Scientist: The target is a virus D5 protein-like sequence from an unclassified Butyrivibrio, possibly a single domain: MDFFESDGYIVFDENAITTTKYLYEAYRRWGEDNLVKIRSESSFSKEVRQRADKLGITYMKNASIEGKSTQGYKGIYAKHIMIMLLMPWEYK

The starting nanobody is: QVQLVESGGGLVQAGGSLRLSCAASGFPVRDAESHWYRQAPGKEREWVAAISPGDGTTHYADSVKGRFTISRDNAKNTVYLQMNSLKPEDTAVYYCNVLIRPFRDVYFEYWGQGTQVTVSS

This is the structural model for those sequences.
Amino acid sequence: MDFFESDGYIVFDENAITTTKYLYEAYRRWGEDNLVKIRSESSFSKEVRQRADKLGITYMKNASIEGKSTQGYKGIYAKHIMIMLLMPWEYK
Amino acid sequence: QVQLVESGGGLVQAGGSLRLSCAASGFPVRDAESHWYRQAPGKEREWVAAISPGDGTTHYADSVKGRFTISRDNAKNTVYLQMNSLKPEDTAVYYCNVLIRPFRDVYFEYWGQGTQVTVSS
């Protein structure tokens, strides 16, 4: 069972950036929901970076976000299953 | 379809000033984190300045503090970079970049095509 093939947890999108922390939270939720043993954040992050080229995502060590340097993955976002999110420019 | 169109670049003498504009469409600039980046020939793209959504808090790279000012005009849906006391080392293509945050920890990133700034001695 592969987290990156889950259709309920992630979406690949070339414009998306997801923080490393948040992608791990999505992975943990997927593992709990599917009764899969959860890897540590460091182990998960290593696997993601090893697979990044095949997945079409890019590890960003120093993304400038909200006035600080942040670690993230470009090319993927985790779905927000608890809140129906309207894009601000579409909500008007 | 998000679009960013930069303008205002050109040739200027050292010590001079330019104002760059980034006209945005497809989203309100007040809701996005906006950035200016620059890339000189043979160098990596470098972050220059940011303006936060909402309250408009600004941040600058050390190399431009006190000389450059990022701002926005929400009515015109445009972001600006006022560049004063220009130096030859400021020569680069300047790129407008926005991050649109639908919920925490997830961002959508868009780039303009860039505008050339050349500072002569």
């Amino acid at each position: 069972m592969d987290f990156f093939e889950s259709d309920g947890y992630i979406v690949f999108d070339e414009n998306a950036i997801t923080t490393t922390k948040y992608l791990y939270e999505a992975y943990r939720r997927w593992g709990e929901d599917n009764l899969v043993k959860i890897r540590s954040e460091s182990s998960f992050s290593k696997e993601v970076r090893q697979r990044a080229d095949k997945l079409g995502i890019t590890y960003m060590k120093n993304a400038s976000i909200e006035g600080k340097s942040t670690q993230g993955y470009k090319g993927i976002y985790a779905k927000h299953i608890m809140i129906m999110l309207l894009m601000p420019w579409e909500y008007k | 379809q998000v679009q960013l169109v930069e303008s205002g670049g050109g040739l200027v003498q050292a010590g001079g000033s330019l104002r760059l504009s980034c006209a945005a469409s497809g989203f309100p600039v007040r809701d996005a984190e906006s950035h200016w980046y620059r890339q000189a020939p043979g160098k990596e793209r470098e972050w220059v300045a940011a303006i936060s959504p909402g309250d408009g808090t600004t941040h600058y790279a050390d190399s431009v503090k006190g000389r450059f000012t990022i701002s926005r005009d929400n009515a015109k849906n445009t972001v600006y970079l006022q560049m004063n006391s220009l130096k030859p080392e400021d020569t680069a293509v300047y790129y407008c970049n926005v991050l649109i945050r639908p919920f925490r920890d997830v961002y959508f990133e868009y780039w303009g095509q860039g505008t050339q700034v050349t500072v002569s001695s």

Numbering runs sequentially along each chain, with no antibody scheme. How does the nanobody sit?

Colleague: Mostly on CDR3. The backbones of its Asp105, Tyr107 and Glu109 hydrogen-bond to those of target Thr19, Ile17 and Asn15. Its Arg101, Arg104 and Glu109 form salt bridges with target Glu66, Glu25 and Lys74, while its Phe103, Val106 and Phe108 cover the area around target Tyr22 and Tyr77. CDR1 reaches target Trp89. All structures and outcomes here are unverified predictions from a structural model, not measurements.

Scientist: Is F27G/V106S likely to strengthen binding?

Colleague: No, it is predicted to be about neutral. Removing the CDR1 ring loses target Trp89, while Ser106 in CDR3 keeps target Tyr22 and Tyr77 and adds hydrogen bonds to Thr18 and the Ala78 backbone. The pose shifts, and gains and losses may cancel. The start remains the running best.

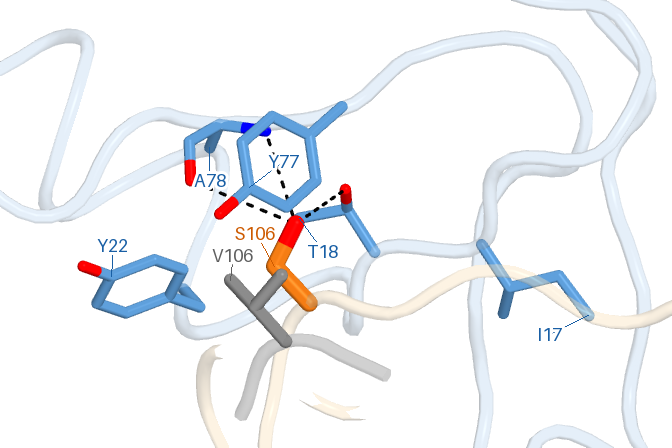
V106S near target Thr18, Tyr22, Tyr77 and Ala78, with the old side chain gray, the new one orange and target residues blue. Only one of the repeated predictions is pictured each time, with dashes for its possible hydrogen bonds; the text goes by what most predictions agree on, which may be fewer bonds.

Scientist: My budget only covers improvements. Does R101Q/R104F qualify?

Colleague: It doesn't; predicted binding goes down. Both CDR3 salt bridges disappear, leaving Gln101 just grazing target Glu66 and Phe104 hardly reaching target Tyr22. The lost charges are a plausible cause, though this step cannot apportion the blame.

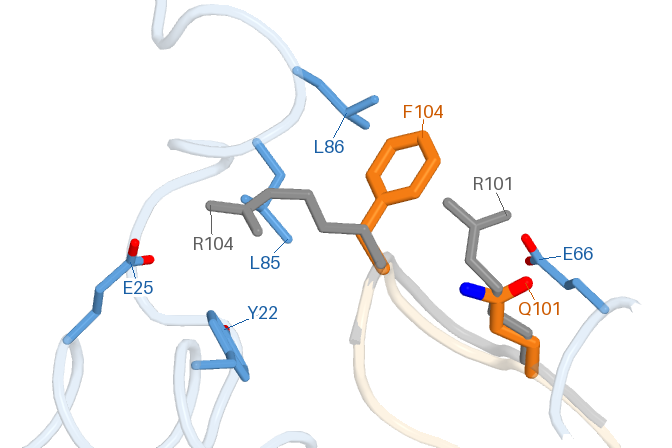
R101Q/R104F with target Tyr22, Glu25 and Glu66.

Scientist: Your verdict on L99M: a help, a hindrance or neither?

Colleague: A predicted hindrance. Leu99 in CDR3 rests against target Ile65, which methionine only brushes, and CDR1 loses target Trp89. Branched leucine probably fits better than a flexible, unbranched chain.

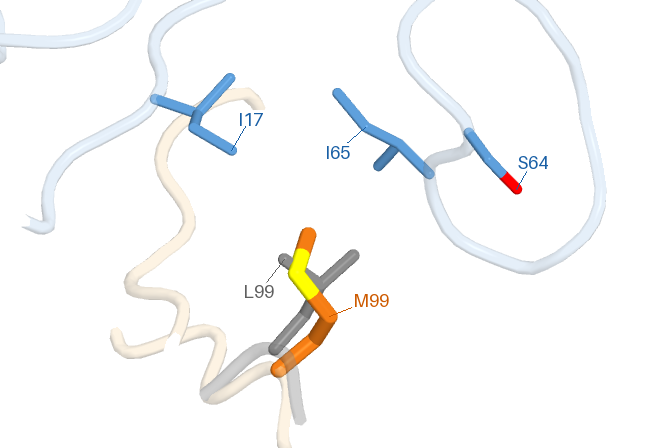
L99M with target Ile17, Ser64 and Ile65.

Scientist: R101L would impair recognition of the target. True?

Colleague: True, and severely, in the model. Leucine cannot replace the salt bridge to target Glu66. The pose shifts, and the nanobody's Arg104 also loses target Glu25. A greasy side chain seems poorly suited to this acidic neighbour.

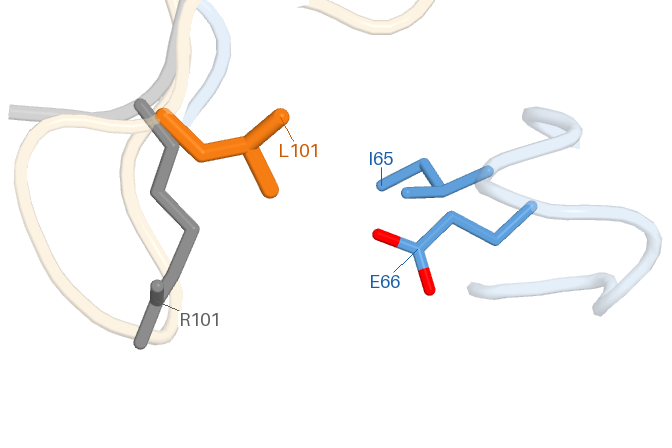
R101L with target Ile65 and Glu66.

Scientist: Is R104P favourable or unfavourable for binding?

Colleague: Strongly unfavourable, by prediction. Arginine lies against target Tyr22 and pairs with Glu25, whereas proline makes no lasting contact. It also restricts the backbone, which may explain why neighbouring Phe103 loses target His80.

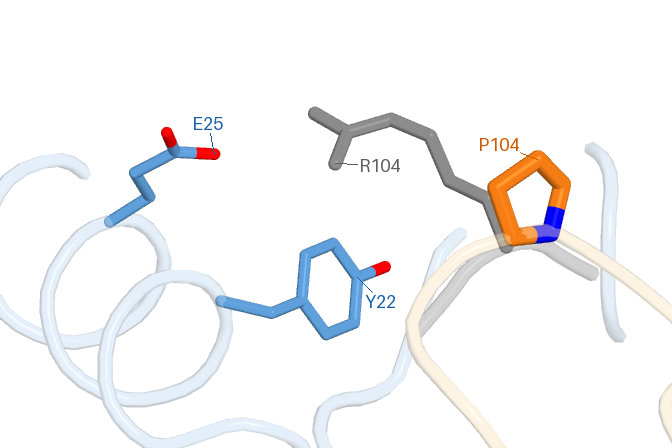
R104P with target Tyr22 and Glu25.

Scientist: Is F27Y/D31G likely to strengthen binding?

Colleague: No, probably neutral in the model. In CDR1, Tyr27 keeps target Trp89, and Gly31 gives up only a faint touch on target Pro88. The nanobody's Arg104 loses its salt bridge and Phe103 loses target Tyr22, so the contacts don't explain the level result.

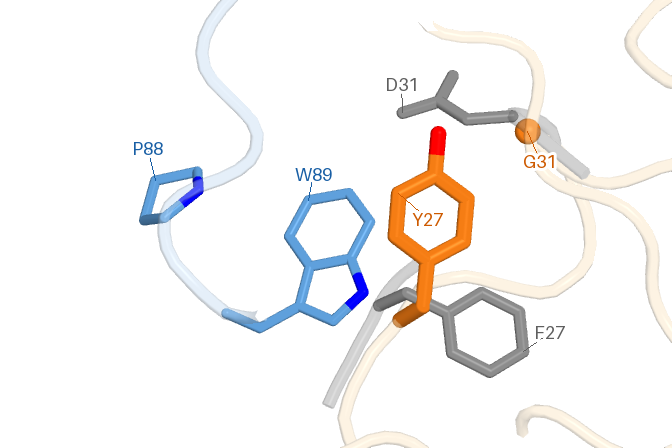
F27Y/D31G with target Pro88 and Trp89.

Scientist: Does F27M earn a place in my budget?

Colleague: It doesn't; predicted binding is flat. Methionine lets go of target Trp89, as does the nanobody's Pro28, while its Phe103 picks up target Ile83. With the earlier substitutions here, this suggests the CDR1 contact with Trp89 is dispensable.

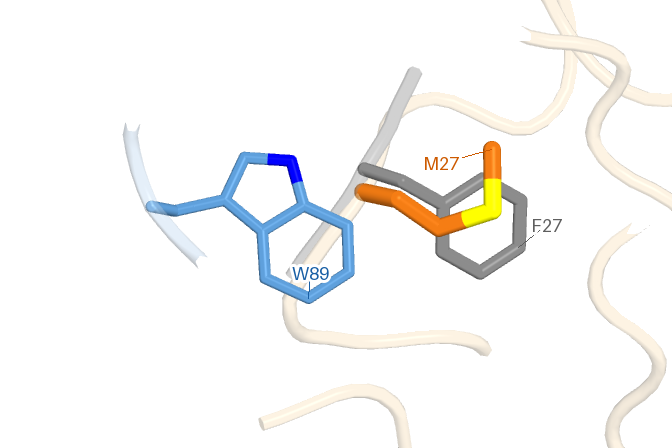
F27M with target Trp89.

Scientist: Does F108W help, hinder or do neither?

Colleague: It is predicted to hinder badly. Phe108 in CDR3 nestles among target Asp13, Asn15, Ala16, Tyr77 and Met87. Tryptophan keeps only Asn15 and Ala16, probably because its larger ring cannot settle into the same space.

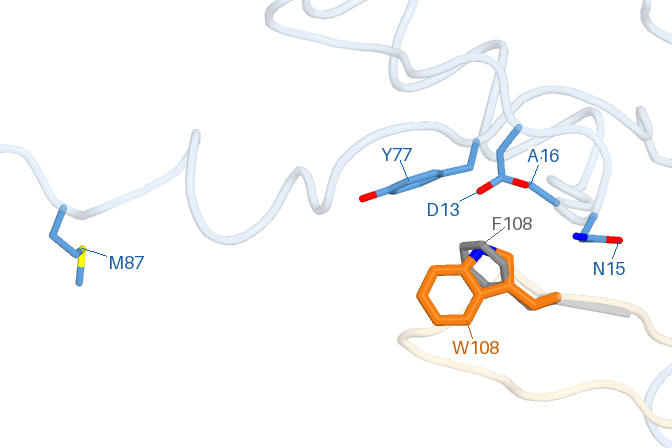
F108W with target Asp13, Asn15, Ala16, Tyr77 and Met87.

Scientist: E109Q would impair recognition. True?

Colleague: Not true; predicted recognition stays steady. Glutamine loses the salt bridge to target Lys74 but preserves the backbone bond to Asn15 and the contact with Ile17. Shape may matter more than charge at this CDR3 position.

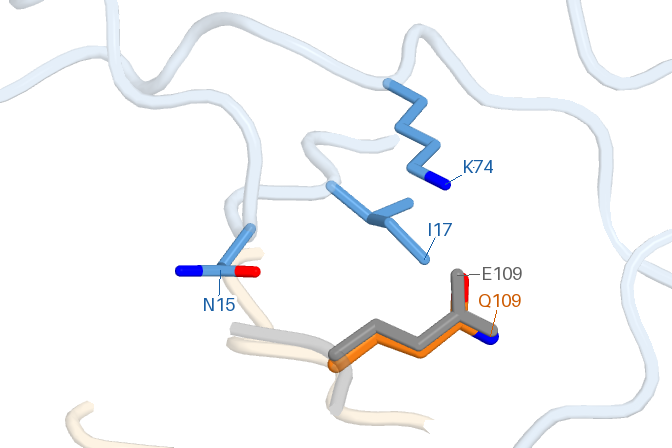
E109Q with target Asn15, Ile17 and Lys74.

Scientist: State whether F103D is favourable or unfavourable.

Colleague: Very unfavourable in the prediction. Phe103 in CDR3 lies against target Tyr22, His80 and Leu85, and with aspartate the model finds no reliable placement for the nanobody. A short, charged group probably cannot stand in for a ring there.

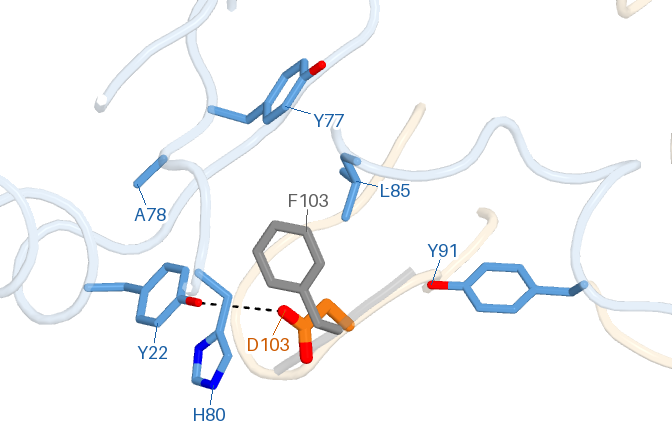
F103D with target Tyr22, His80 and Leu85.

Scientist: Is Y107N likely to strengthen binding?

Colleague: No, it is expected to weaken it greatly. Tyrosine covers target Ile65 and hydrogen-bonds to Glu66, while its backbone pairs with Ile17. With asparagine the pose is uncertain, so I can only infer that the ring's bulk and reach are missed.

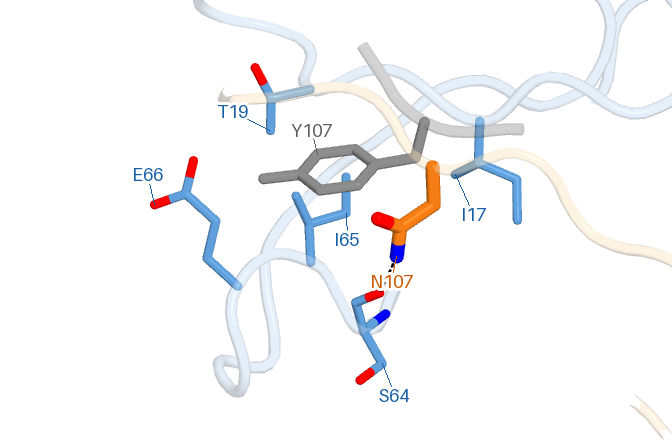
Y107N with target Ile17, Ile65 and Glu66.

Scientist: Does P102A/D105G qualify for my budget?

Colleague: It qualifies; predicted binding goes up, and this becomes the running best. Ala102 gives up target Met87 and only skims Leu85 and Leu86. Gly105 keeps the backbone bond to target Thr19 but sheds the aspartate's side-chain contacts. The nanobody's Glu109 gains another backbone bond to target Asn15, and CDR1 leaves Trp89. A freer CDR3 may settle better, but neither substitution can be credited alone.

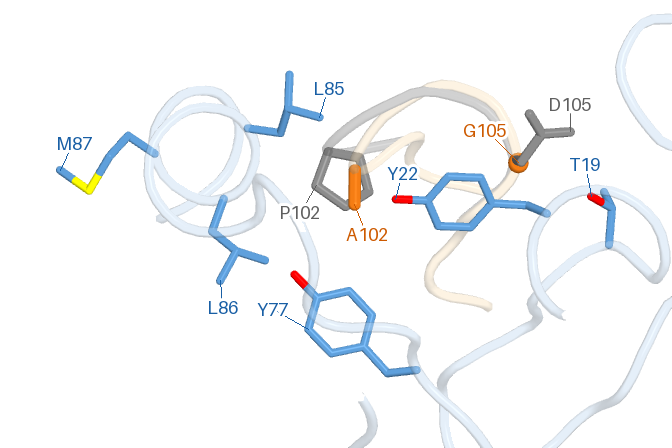
P102A/D105G with target Thr19, Tyr22, Leu85, Leu86 and Met87.

Scientist: On that design, what is your verdict on E33T?

Colleague: A hindrance, by prediction. Thr33 in CDR1 keeps the bond to the backbone of target Glu66 but loses Ile65. The nanobody's His35 gains bonds to target Ser64, yet its Tyr107 loses the bond to Glu66 and its Tyr110 leaves Asn15. Those CDR3 losses may outweigh the gains.

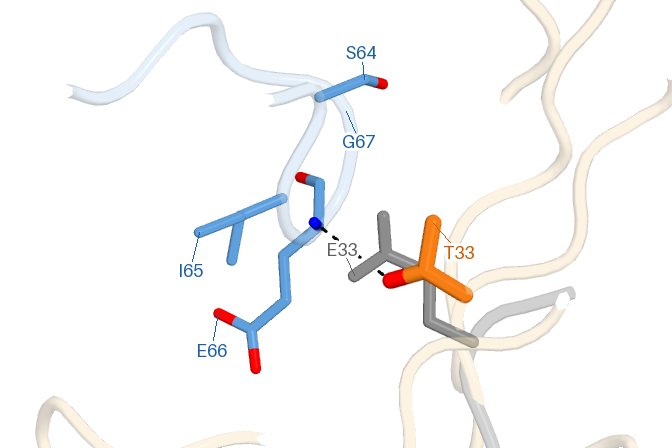
E33T with target Ser64, Ile65 and Glu66.

Scientist: R101K would impair recognition. True?

Colleague: Not true; recognition is predicted to improve. In the running best, Arg101 now scarcely reaches target Glu66, and lysine restores the salt bridge. It keeps the charge that glutamine and leucine lack, and apparently places it better in this altered loop. R101K is carried forward.

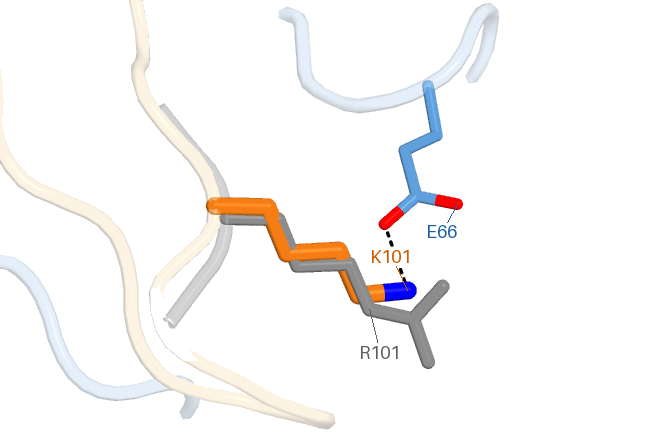
R101K with target Glu66.

Scientist: Is F103Y favourable or unfavourable?

Colleague: Neither; it looks neutral in the model. Phe103 now sits among target Tyr22, Tyr77, Lys79 and His80. Tyrosine adds hydrogen bonds to the backbones of Ala78 and His80 but loses Tyr77 and Lys79, perhaps an even trade. Phenylalanine stays.

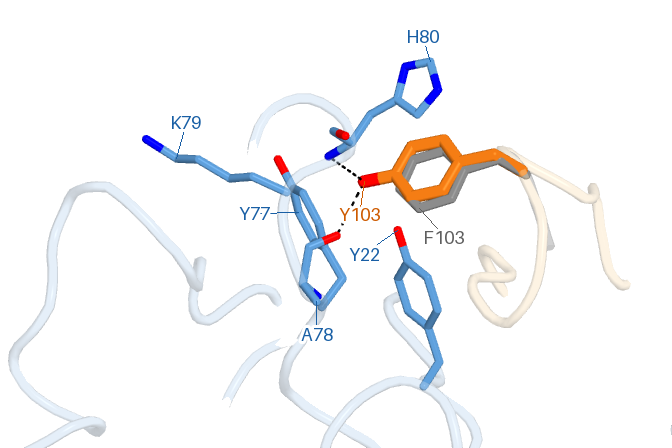
F103Y with target Tyr22, Tyr77, Ala78, Lys79 and His80.

Scientist: Is F103H likely to strengthen binding?

Colleague: Yes, the model says so. Histidine keeps all of phenylalanine's neighbours and hydrogen-bonds to target Tyr77 and the backbones of Ala78 and His80. The nanobody's Ala102 also reaches Tyr77. A compact polar ring seems to gain bonds without tyrosine's cost in packing. It joins the running best.

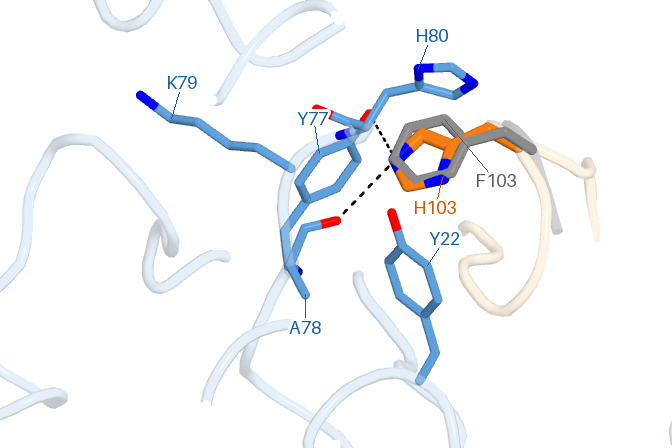
F103H with target Tyr22, Tyr77, Ala78, Lys79 and His80.

Scientist: Should my budget go to Y107V?

Colleague: No; predicted binding falls sharply. Valine retains the backbone bond to target Ile17 and touches Ile65, but loses Glu66. The nanobody's Glu33 and His35 also lose bonds to that part of the target. As with asparagine, a smaller side chain seems unable to do tyrosine's job.

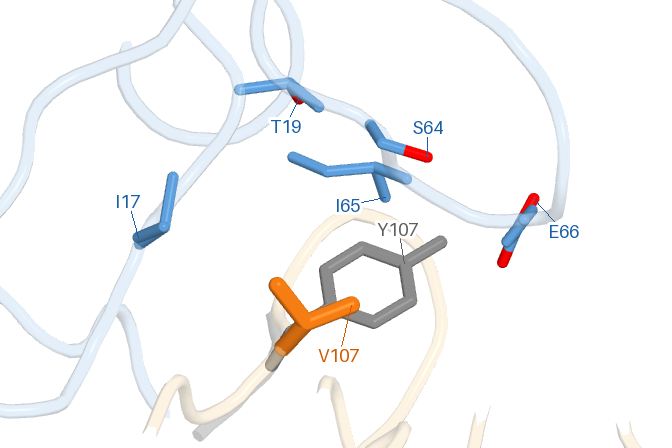
Y107V with target Ile17, Ile65 and Glu66.

Scientist: And E109Y: help, hindrance or neither?

Colleague: A large predicted hindrance. Tyrosine keeps target Asn15 and Ile17 but loses the Lys74 salt bridge. Glutamine loses that harmlessly in the starting design, so bulk is the likelier problem. Consistent with a disturbed fit, the nanobody's His35 and framework Trp47 lose contacts with target Ser64.

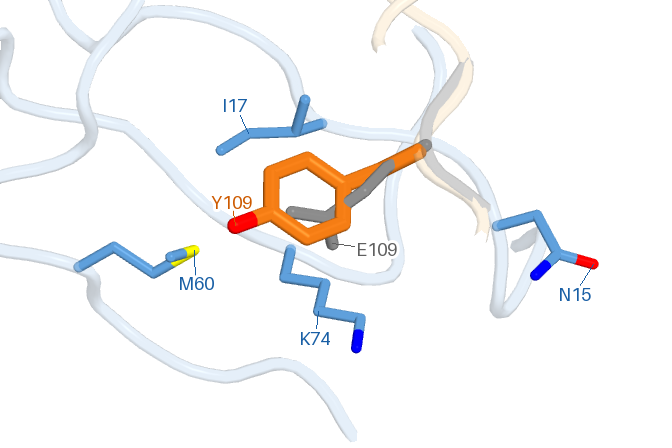
E109Y with target Asn15, Ile17 and Lys74.

Scientist: Which design is best overall?

Colleague: The one carrying R101K/P102A/F103H/D105G. It has a confidently modelled interface and is predicted to bind far better than the start: QVQLVESGGGLVQAGGSLRLSCAASGFPVRDAESHWYRQAPGKEREWVAAISPGDGTTHYADSVKGRFTISRDNAKNTVYLQMNSLKPEDTAVYYCNVLIKAHRGVYFEYWGQGTQVTVSS

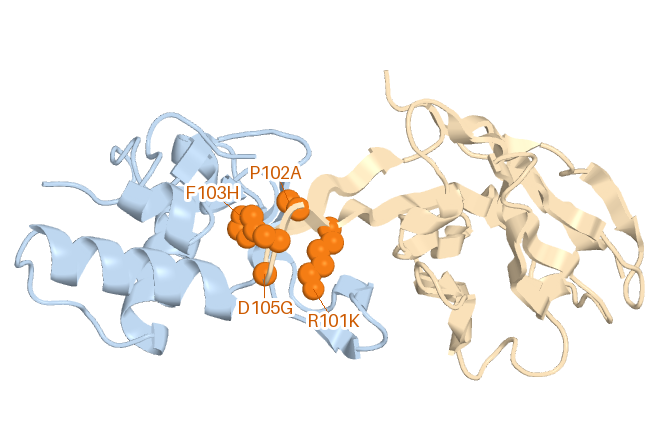
The whole final complex, with the target pale blue, the nanobody pale orange and side chains that differ from the start as orange spheres.

Scientist: What does this target want from a binder?

Colleague: The predictions favour a CDR3 whose backbone pairs with target Asn15, Ile17 and Thr19. On the nanobody, they favour lysine at 101 facing target Glu66, arginine at 104 facing Glu25, and a ring at 103, preferably histidine, beside target Tyr77 and His80. Alanine at 102 and glycine at 105 do well as a pair. Leu99, Glu33 and Tyr107 suit the area around target Ile65, and Phe108 fits beside target Ala16 and Tyr77. Position 109 takes glutamate or glutamine, and position 27 is tolerant.

They argue against uncharged residues at 101, aspartate at 103, proline at 104, smaller side chains at 107, and added bulk at 108 or 109.